Engineer: The target is the Hpt domain-containing protein from Lutimaribacter.

Target sequence: MKTAEARDTSGQLEQAIEGLRQKFLRELDERIFAFEDAMAQIRNGSNTQHALRHIHAMAHKQAGIAPSLGFAQIGEISRDLEGKIEKTLSDPDCAEKHQAWHKSLELLLDEMEQQLPDLA

Starting binder: MLEEVRRLTPEERRRLRAFVEEFSAGRPMAAYRIMKATPSEELRRLMPVFRRAVRKRGAEAVRALV

The two are predicted to dock like this:
């Protein structure tokens, strides 16, 4: 008897992916604050190179994870940010390169915030 | 959001004010810790709204609301 004893393998996979998606969303606030913190360190001139590398690591991880969970836009902007940080690390006194990653991070934060519950 | 702020106890309002001040002072992870340590789920949900407001409108405008 197929319906009582068999499990739908496609349904099990969908449940597993949904679980990972919900975990990604639950941790989204912490990632937003971590990006904000690294950005503040750079603005204040504290540990700029270290903070840029931290943004890079977070963007790299998010670019790898987000698309497979259905967050294609977050993934795309994260990948763009990653590349801009790499260029900035290679030329850290260039104001235009700092403007470029900063604009990308602002777009990323806007996109991430759109996935958060609205209390209004 | 003024209605939600009006319903806060004096302690809850002090926590929200501290959250806004830490974030505005360039210490977002300290603000995050305040949020996570806040027992009220309603207040914890309100804090990201104020964070977004600080980012978009500036700290001075948001301080006036708290």
């Amino acid at each position: 008897m197929k319906t009582a004893e068999a499990r739908d393998t496609s349904g099990q996979l969908e449940q597993a992916i949904e679980g990972l998606r919900q975990k990604f969303l639950r941790e989204l606030d912490e990632r937003i604050f971590a990006f904000e913190d690294a950005m503040a360190q750079i603005r204040n001139g504290s540990n700029t190179q270290h903070a840029l590398r931290h943004i890079h690591a977070m963007a790299h991880k998010q670019a790898g994870i987000a698309p497979s969970l259905g967050f294609a836009q977050i993934g795309e902007i994260s990948r763009d940010l990653e590349g801009k940080i790499e260029k900035t690390l290679s030329d850290p006194d260039c104001a235009e390169k700092h403007q470029a990653w900063h604009k990308s991070l602002e777009l990323l934060l806007d996109e991430m915030e759109q996935q958060l519950p609205d209390l209004a | 959001m003024l209605e939600e702020v009006r319903r806060l106890t004096p302690e809850e309002r002090r926590r929200l004010r501290a959250f806004v001040e830490e974030f505005s002072a360039g210490r977002p992870m300290a603000a995050y810790r305040i949020m996570k340590a806040t027992p009220s789920e309603e207040l914890r949900r309100l804090m990201p709204v104020f964070r977004r407001a600080v980012r978009k409108r500036g700290a001075e405008a948001v301080r006036a609301l708290v």

Every structure and outcome here is a model prediction, not an experimental result.

For the first round, tag the binder variant R51A/R52W/R55A as better, worse or a tie.

Analyst: Far worse, by prediction. All three arginines sit on the binder's fourth helix. R51 lies against target F33 and forms a salt bridge with E113, which R52 also touches. R55 rests on target L109 and pairs with E36, E106, D110 and E113. The variant has no reliable pose. Removing so much positive charge from opposite an acidic patch is a likely cause, though the three effects can't be separated. The starting design remains the running best.

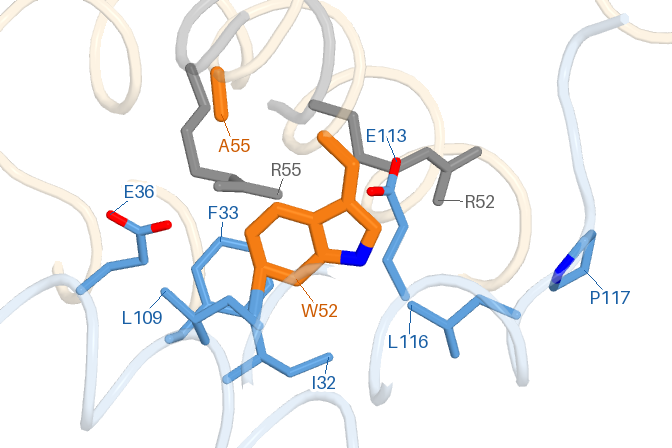
R52W and R55A near target F33, E36, L109 and E113, with old side chains in gray, new ones in orange and target residues in blue. Dashes in these pictures mark polar contacts in a single prediction; some don't hold up in repeat predictions, and the text doesn't count them.

Engineer: Describe the binding consequence of E4A.

Analyst: None, in the prediction. Position 4 is on the binder's first helix and makes no steady contact with the target as either glutamate or alanine, so there seems little to gain or lose. The running best stays.

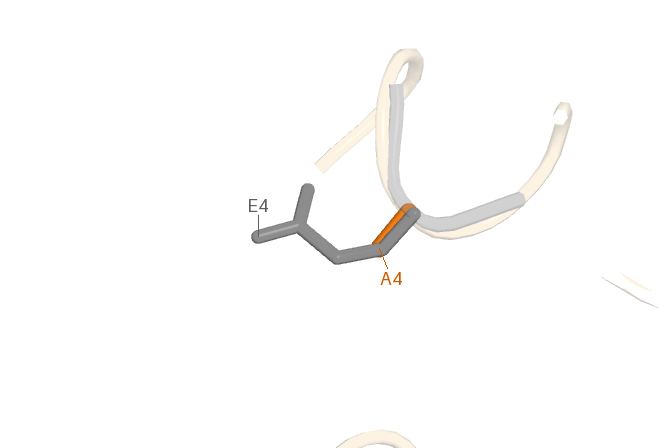
E4A, with the old binder laid onto the new pose and no target residue close enough to draw.

Engineer: Is R45E/R55P something I'd regret ordering, binding-wise?

Analyst: Probably; predicted binding gets worse. Binder R45 has no steady contact, whereas R55 carries the salt bridges to the target's acidic patch. Proline can't make those and tends to disrupt a helix, while E45 adds negative charge to a binder facing an acidic surface. Either could matter, and the variant's placement is too uncertain to say which.

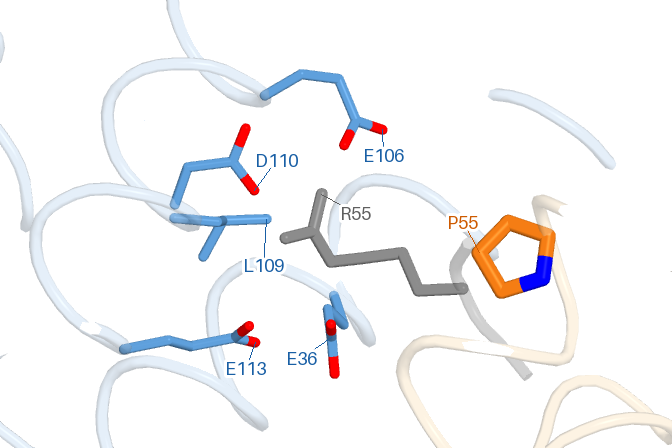
R55P with target E36, E106, L109, D110 and E113.

Engineer: Claim: E4I/M29L is a better binder than the running best. Agree or disagree?

Analyst: Disagree; it's expected to bind worse, and no dependable pose emerges. Binder E4 is off the interface, but M29, on the third helix, lies against target F33 and D37. Branched leucine may fit there less well than flexible methionine. That's only an inference, since tolerating alanine at position 4 doesn't guarantee tolerating isoleucine.

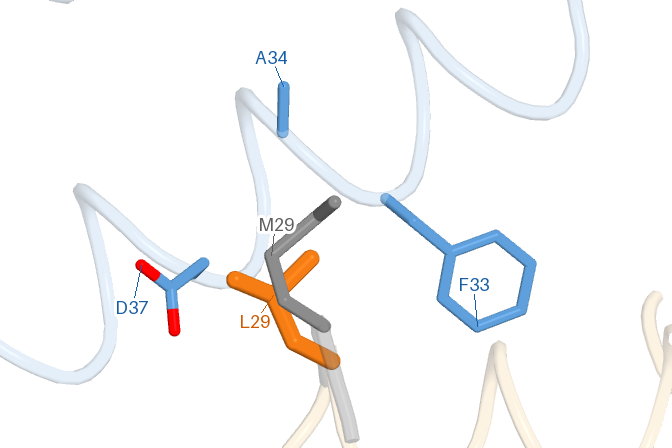
M29L with target F33, A34 and D37.

Engineer: In which direction does R27D/A31P push binding?

Analyst: Steeply downward, in the prediction. Binder R27 is a loop residue without a steady contact, and A31 only grazes target F33. But A31 shares the third helix with P28, M29, Y32 and M35, which all lie on the target. A proline could distort that helix, and the aspartate could be repelled by the acidic surface. With no trustworthy pose, both remain possible.

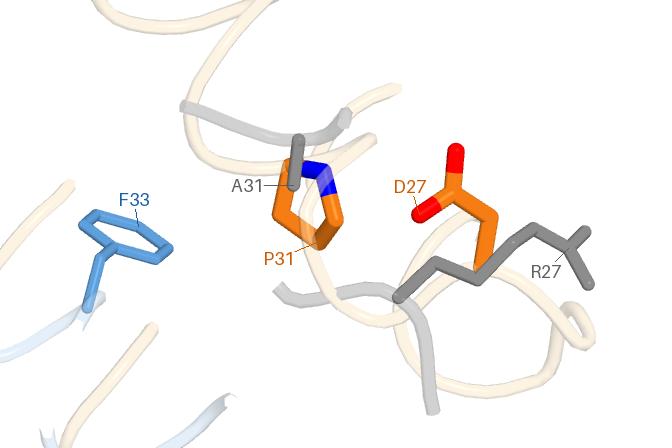
A31P and R27D, with target F33.

Engineer: Characterise the effect of M1Q/R27N on binding to the target.

Analyst: Neutral: predicted binding is about the same. Binder M1 brushes target L119 and A120, and glutamine loses that touch. Position 27 has no steady contact before or after. So the arginine there appears dispensable, at least when its replacement is uncharged. Neither substitution is carried forward.

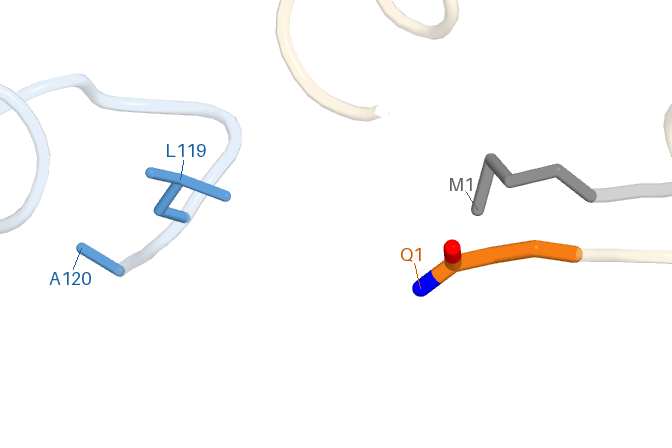
M1Q with target L119 and A120.

Engineer: Better, worse or a tie for Y32F/V49L?

Analyst: Much worse, as modelled. Binder Y32 sits against target E30 and F33, and V49, on the fourth helix, meets target L119. Both substitutions look conservative, yet the complex no longer settles into a clear arrangement. Phenylalanine lacks a hydroxyl that may suit the acidic surroundings, and leucine adds bulk, but neither is tried alone.

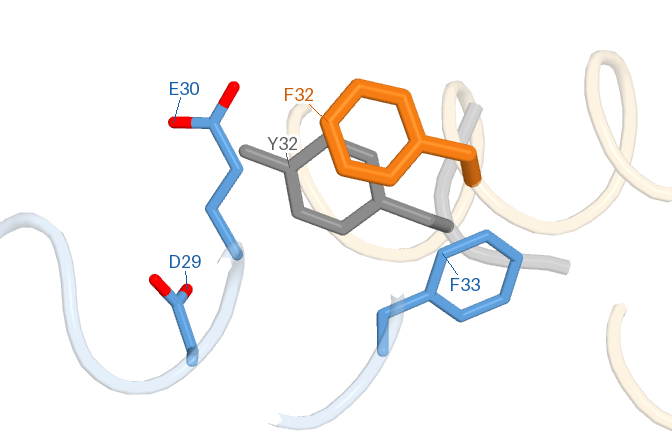
Y32F with target D29, E30 and F33.

Engineer: A verdict on what R55E does to binding?

Analyst: Decline, and the predicted drop is large. This round isolates position 55. Arginine there pairs with target E36, E106, D110 and E113, while glutamate would put a negative charge among those carboxylates. No convincing pose remains. Lost attraction together with new repulsion is the natural reading.

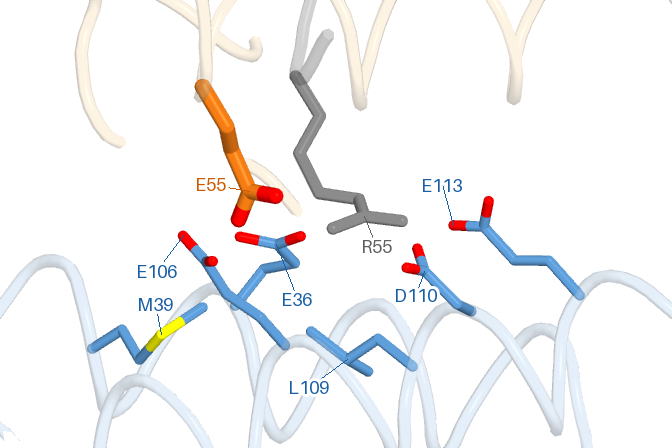
R55E with target E36, M39, E106, L109, D110 and E113.

Engineer: Would I regret ordering M1L?

Analyst: Not really; computed binding is essentially unchanged. Leucine loses the faint contact that binder M1 makes with target L119 and A120, just as glutamine does. Since polar and hydrophobic replacements both tie, that contact probably contributes little. The starting design is still the running best.

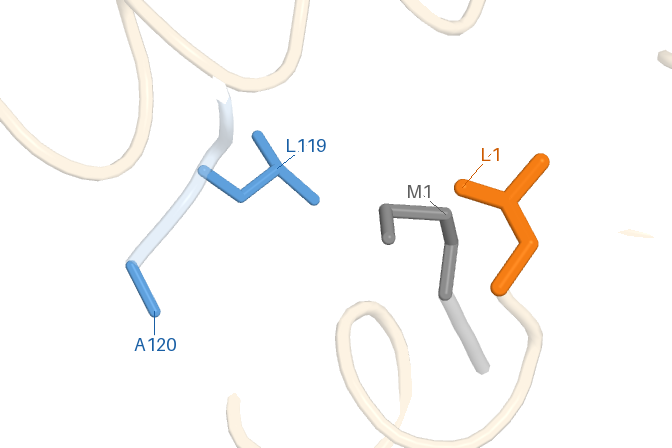
M1L with target L119 and A120.

Engineer: Claim: F19L/R51F beats the running best. Agree?

Analyst: Disagree; it's predicted to bind worse. Binder F19, on the second helix, and R51 both press on target F33. Leucine gives up an aromatic ring there, and phenylalanine at 51 can't keep the salt bridge to target E113. The added ring doesn't appear to compensate, although the pose is too doubtful to show where it goes.

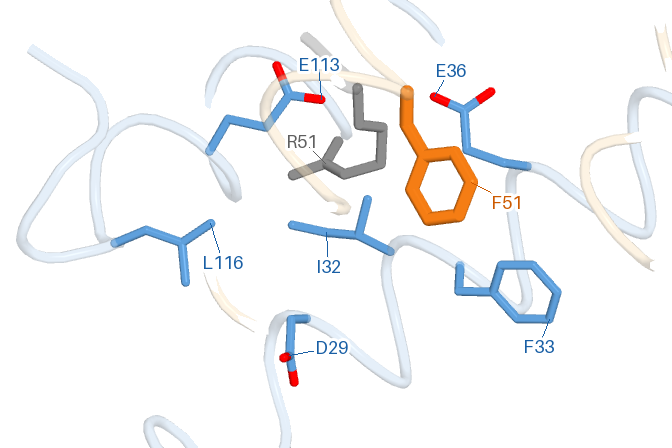
R51F with target D29, I32, F33, E36, E113 and L116.

Engineer: Which way does Y32F/R52K move binding?

Analyst: Far downward, by prediction, with no reliable placement. Binder Y32 again loses its hydroxyl beside target E30 and F33. Lysine at 52 keeps the charge but lacks arginine's broad, flat tip for lying against target E113. Two large drops now share Y32F, which casts suspicion on it, but each has a companion substitution that could be responsible.

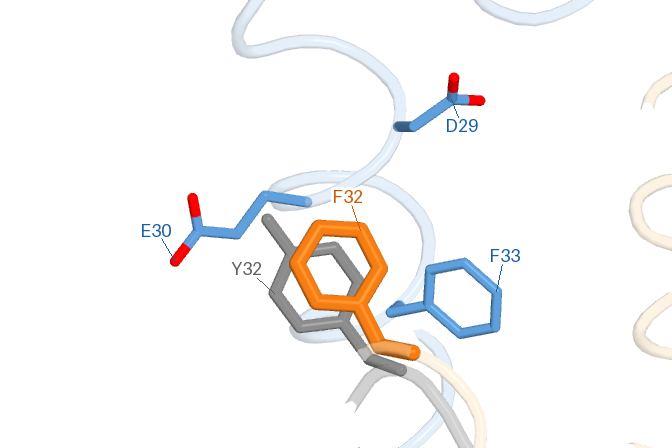
Y32F beside target D29, E30 and F33.

Engineer: How would you characterise M29K/R51M?

Analyst: Unfavourable: modelled binding suffers, and the pose is uncertain. Lysine at binder position 29 might seem to suit target D37, but it brings a charge beside F33, where methionine offers a hydrophobic surface. Methionine at 51 could still cover target F33 but can't form a salt bridge with E113. Each position may need the chemistry it already has.

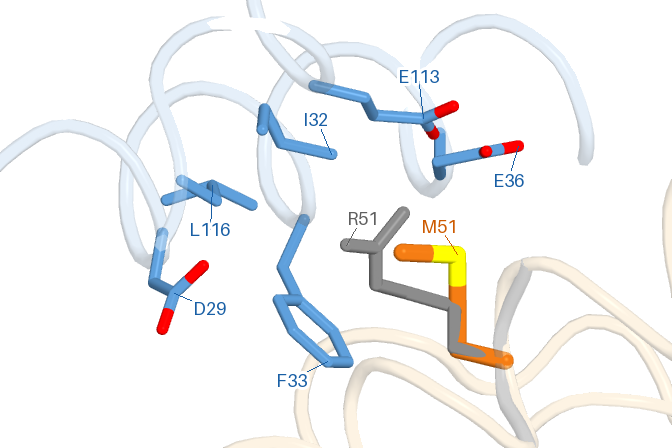
R51M, with the variant laid onto the earlier design's pose, near target D29, F33, E36 and E113.

Engineer: Tag P39A/R57H: better, worse or a tie?

Analyst: Worse, in the prediction, and without a dependable pose. Neither binder P39, in a loop, nor R57, on the fourth helix, touches the target steadily, so the contacts don't explain this. A looser loop or reduced positive charge would only be a guess.

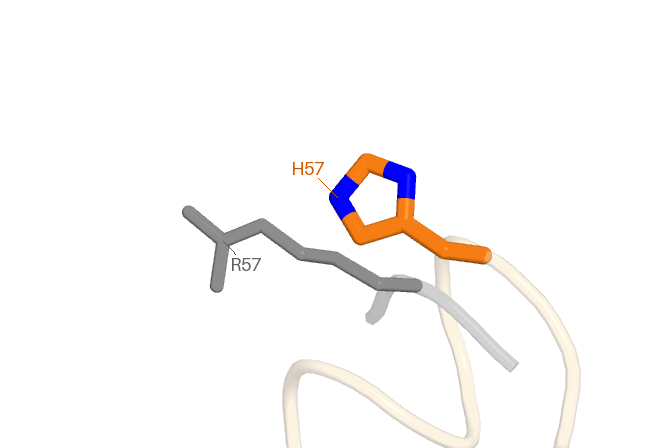
R57H, with no target residue close enough to draw.

Engineer: What is the consequence of R33A/A59P?

Analyst: Improvement, as computed, so this becomes the running best. Binder position 33 is on the third helix and 59 is in a loop after the fourth. Neither has a steady target contact before or after, so direct contacts don't account for the gain. Proline may restrain the loop usefully, but the credit belongs to the pair.

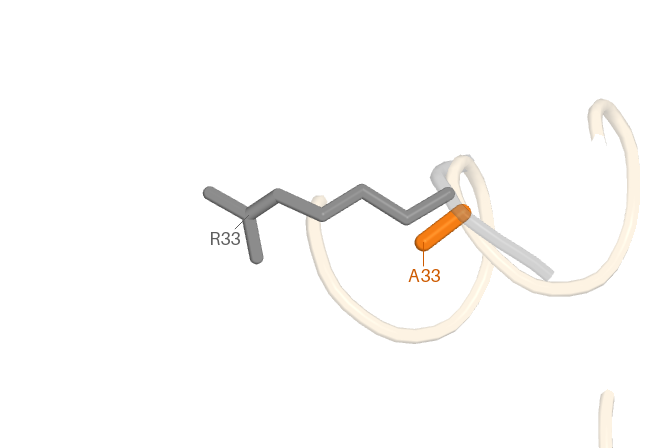
R33A, with no target residue near enough to be drawn.

Engineer: On that background, is F19D/L46F/R55L an order I'd regret?

Analyst: Probably; predicted binding gets far worse. Binder F19 lies on target F33, and aspartate replaces its ring with a charge. L46, which touches target L119 in the running best, becomes bulkier. Leucine at 55 might still reach target L109 but can't pair with the surrounding acids. The variant has no credible pose, and any of the three could contribute.

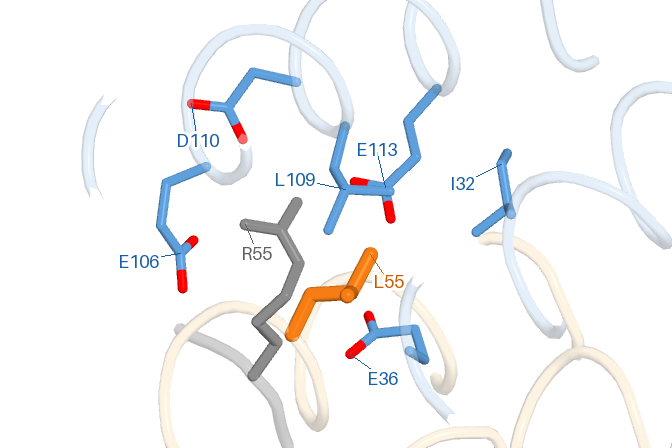
R55L, with the variant laid onto the earlier design's pose, near target E36, E106, L109, D110 and E113.

Engineer: Claim: L46N binds better than the running best. Agree or disagree?

Analyst: Disagree; it's expected to bind much worse. Leucine at this fourth-helix position packs against target L119, while asparagine makes no steady contact. Binder R45 also loses its contact with L119, and binder M35 loses its contact with target D29. Those wider losses suggest that a hydrophobic residue at 46 helps seat the binder, perhaps by supporting its own fold too.

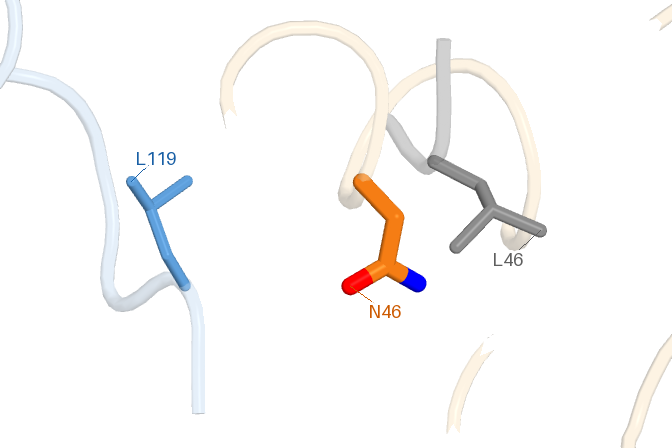
L46N with target L119.

Engineer: In which direction does P48L push binding?

Analyst: Strongly upward, in the prediction, and it joins the running best. Proline at binder position 48 only skims target D29 and L116, whereas leucine packs against F33. Binder R51 trades a salt bridge with target D29 for one with E36 and now lies against E113, while binder Y32 gains contact with D29. Leucine probably helps by covering more of the aromatic ring, and it may also let the fourth helix form more regularly.

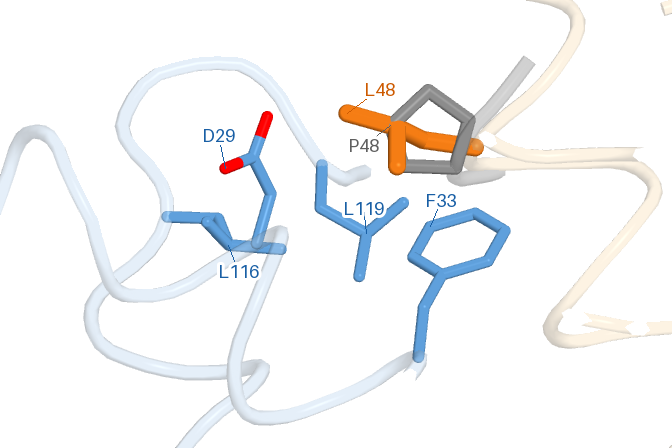
P48L with target D29, F33, L116 and L119.

Engineer: Characterise the effect of F23L/P28G/R55V.

Analyst: Very unfavourable: predicted binding suffers badly. Binder F23, on the second helix, covers target F33 and E36, but leucine has no steady contact. P28 rests on target E36, D37 and A40, whereas glycine offers only a backbone hydrogen bond to D37. Valine at 55 just grazes target E36, with all of arginine's salt bridges gone. Smaller side chains seem to thin the interface at all three sites, though their shares can't be separated.

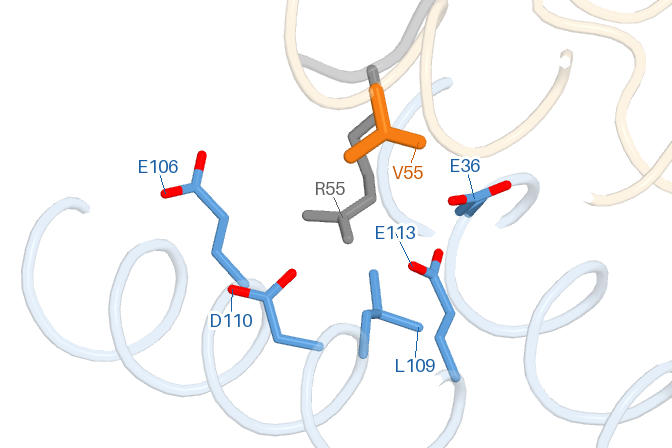
R55V with target E36, E106, L109, D110 and E113.

Engineer: Better, worse or a tie for E41P/A61P/A64P?

Analyst: Better, as modelled, making it the new running best. Binder E41, on the fourth helix, sits near target D118, and proline removes that pairing of like charges without making a steady contact itself. In the binder's terminal loop, A61 has no steady contact, but P61 packs against target R43, W101 and H102. Position 64 stays off the interface.

Elsewhere, binder R44 gains a salt bridge to target D118 and binder K36 gains one to D29. Binder L48 reaches target L116, while binder V49 loses L119. Less repulsion and the new loop contact are both plausible causes, but no substitution is isolated.

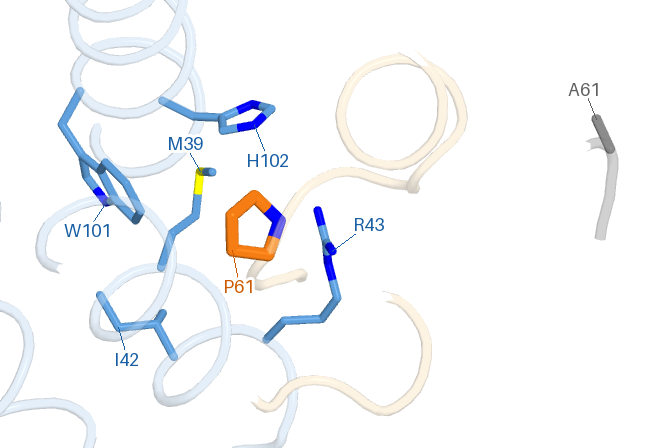
A61P, with the old binder laid onto the new pose, near target M39, I42, R43, W101 and H102.

Engineer: Which design is best overall?

Analyst: The one carrying R33A/E41P/P48L/A59P/A61P/A64P. It's predicted to bind far better than the starting design, and its modelled interface is confident.

Final binder: MLEEVRRLTPEERRRLRAFVEEFSAGRPMAAYAIMKATPSPELRRLMLVFRRAVRKRGPEPVRPLV

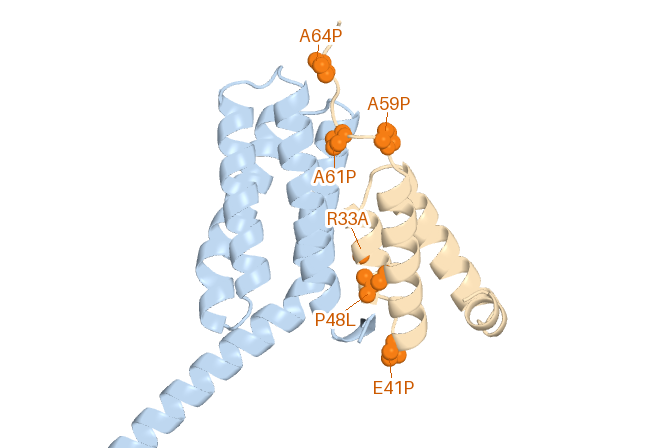
The whole final complex, with the target in pale blue, the binder in pale orange and side chains that differ from the start as orange spheres.

Engineer: So what does this target want from a binder?

Analyst: The predictions favor a hydrophobic cover over target F33, with positive charges alongside. Binder F19, F23, M29, Y32, M35 and L48 form the cover, and P28 rests nearby on target E36, D37 and A40. Leucine at 48 is the clearest single gain, and in the final design it also touches target L116 and L119. The hydroxyl-bearing Y32 hydrogen bonds to target D29 there.

Binder R51, R52, R55 and K56 supply long, basic side chains to target E36, E106, D110 and E113, with the firmest evidence for R55. At the edges, binder K36 and R44 pair with target D29 and D118. The loop extends the interface, with binder P59 and P61 against target R43, P61 also on W101 and H102, and V62 on H98.

The predictions argue against an acid at binder position 55 or a polar replacement such as asparagine at 46. Less directly, they discourage removing the interface arginines, shrinking the aromatics around target F33, or dropping the Y32 hydroxyl. Proline depends on its setting: it features in predicted gains at 41 and in the terminal loop, but is best kept out of positions 31, 48 and 55, within the helices that face the target.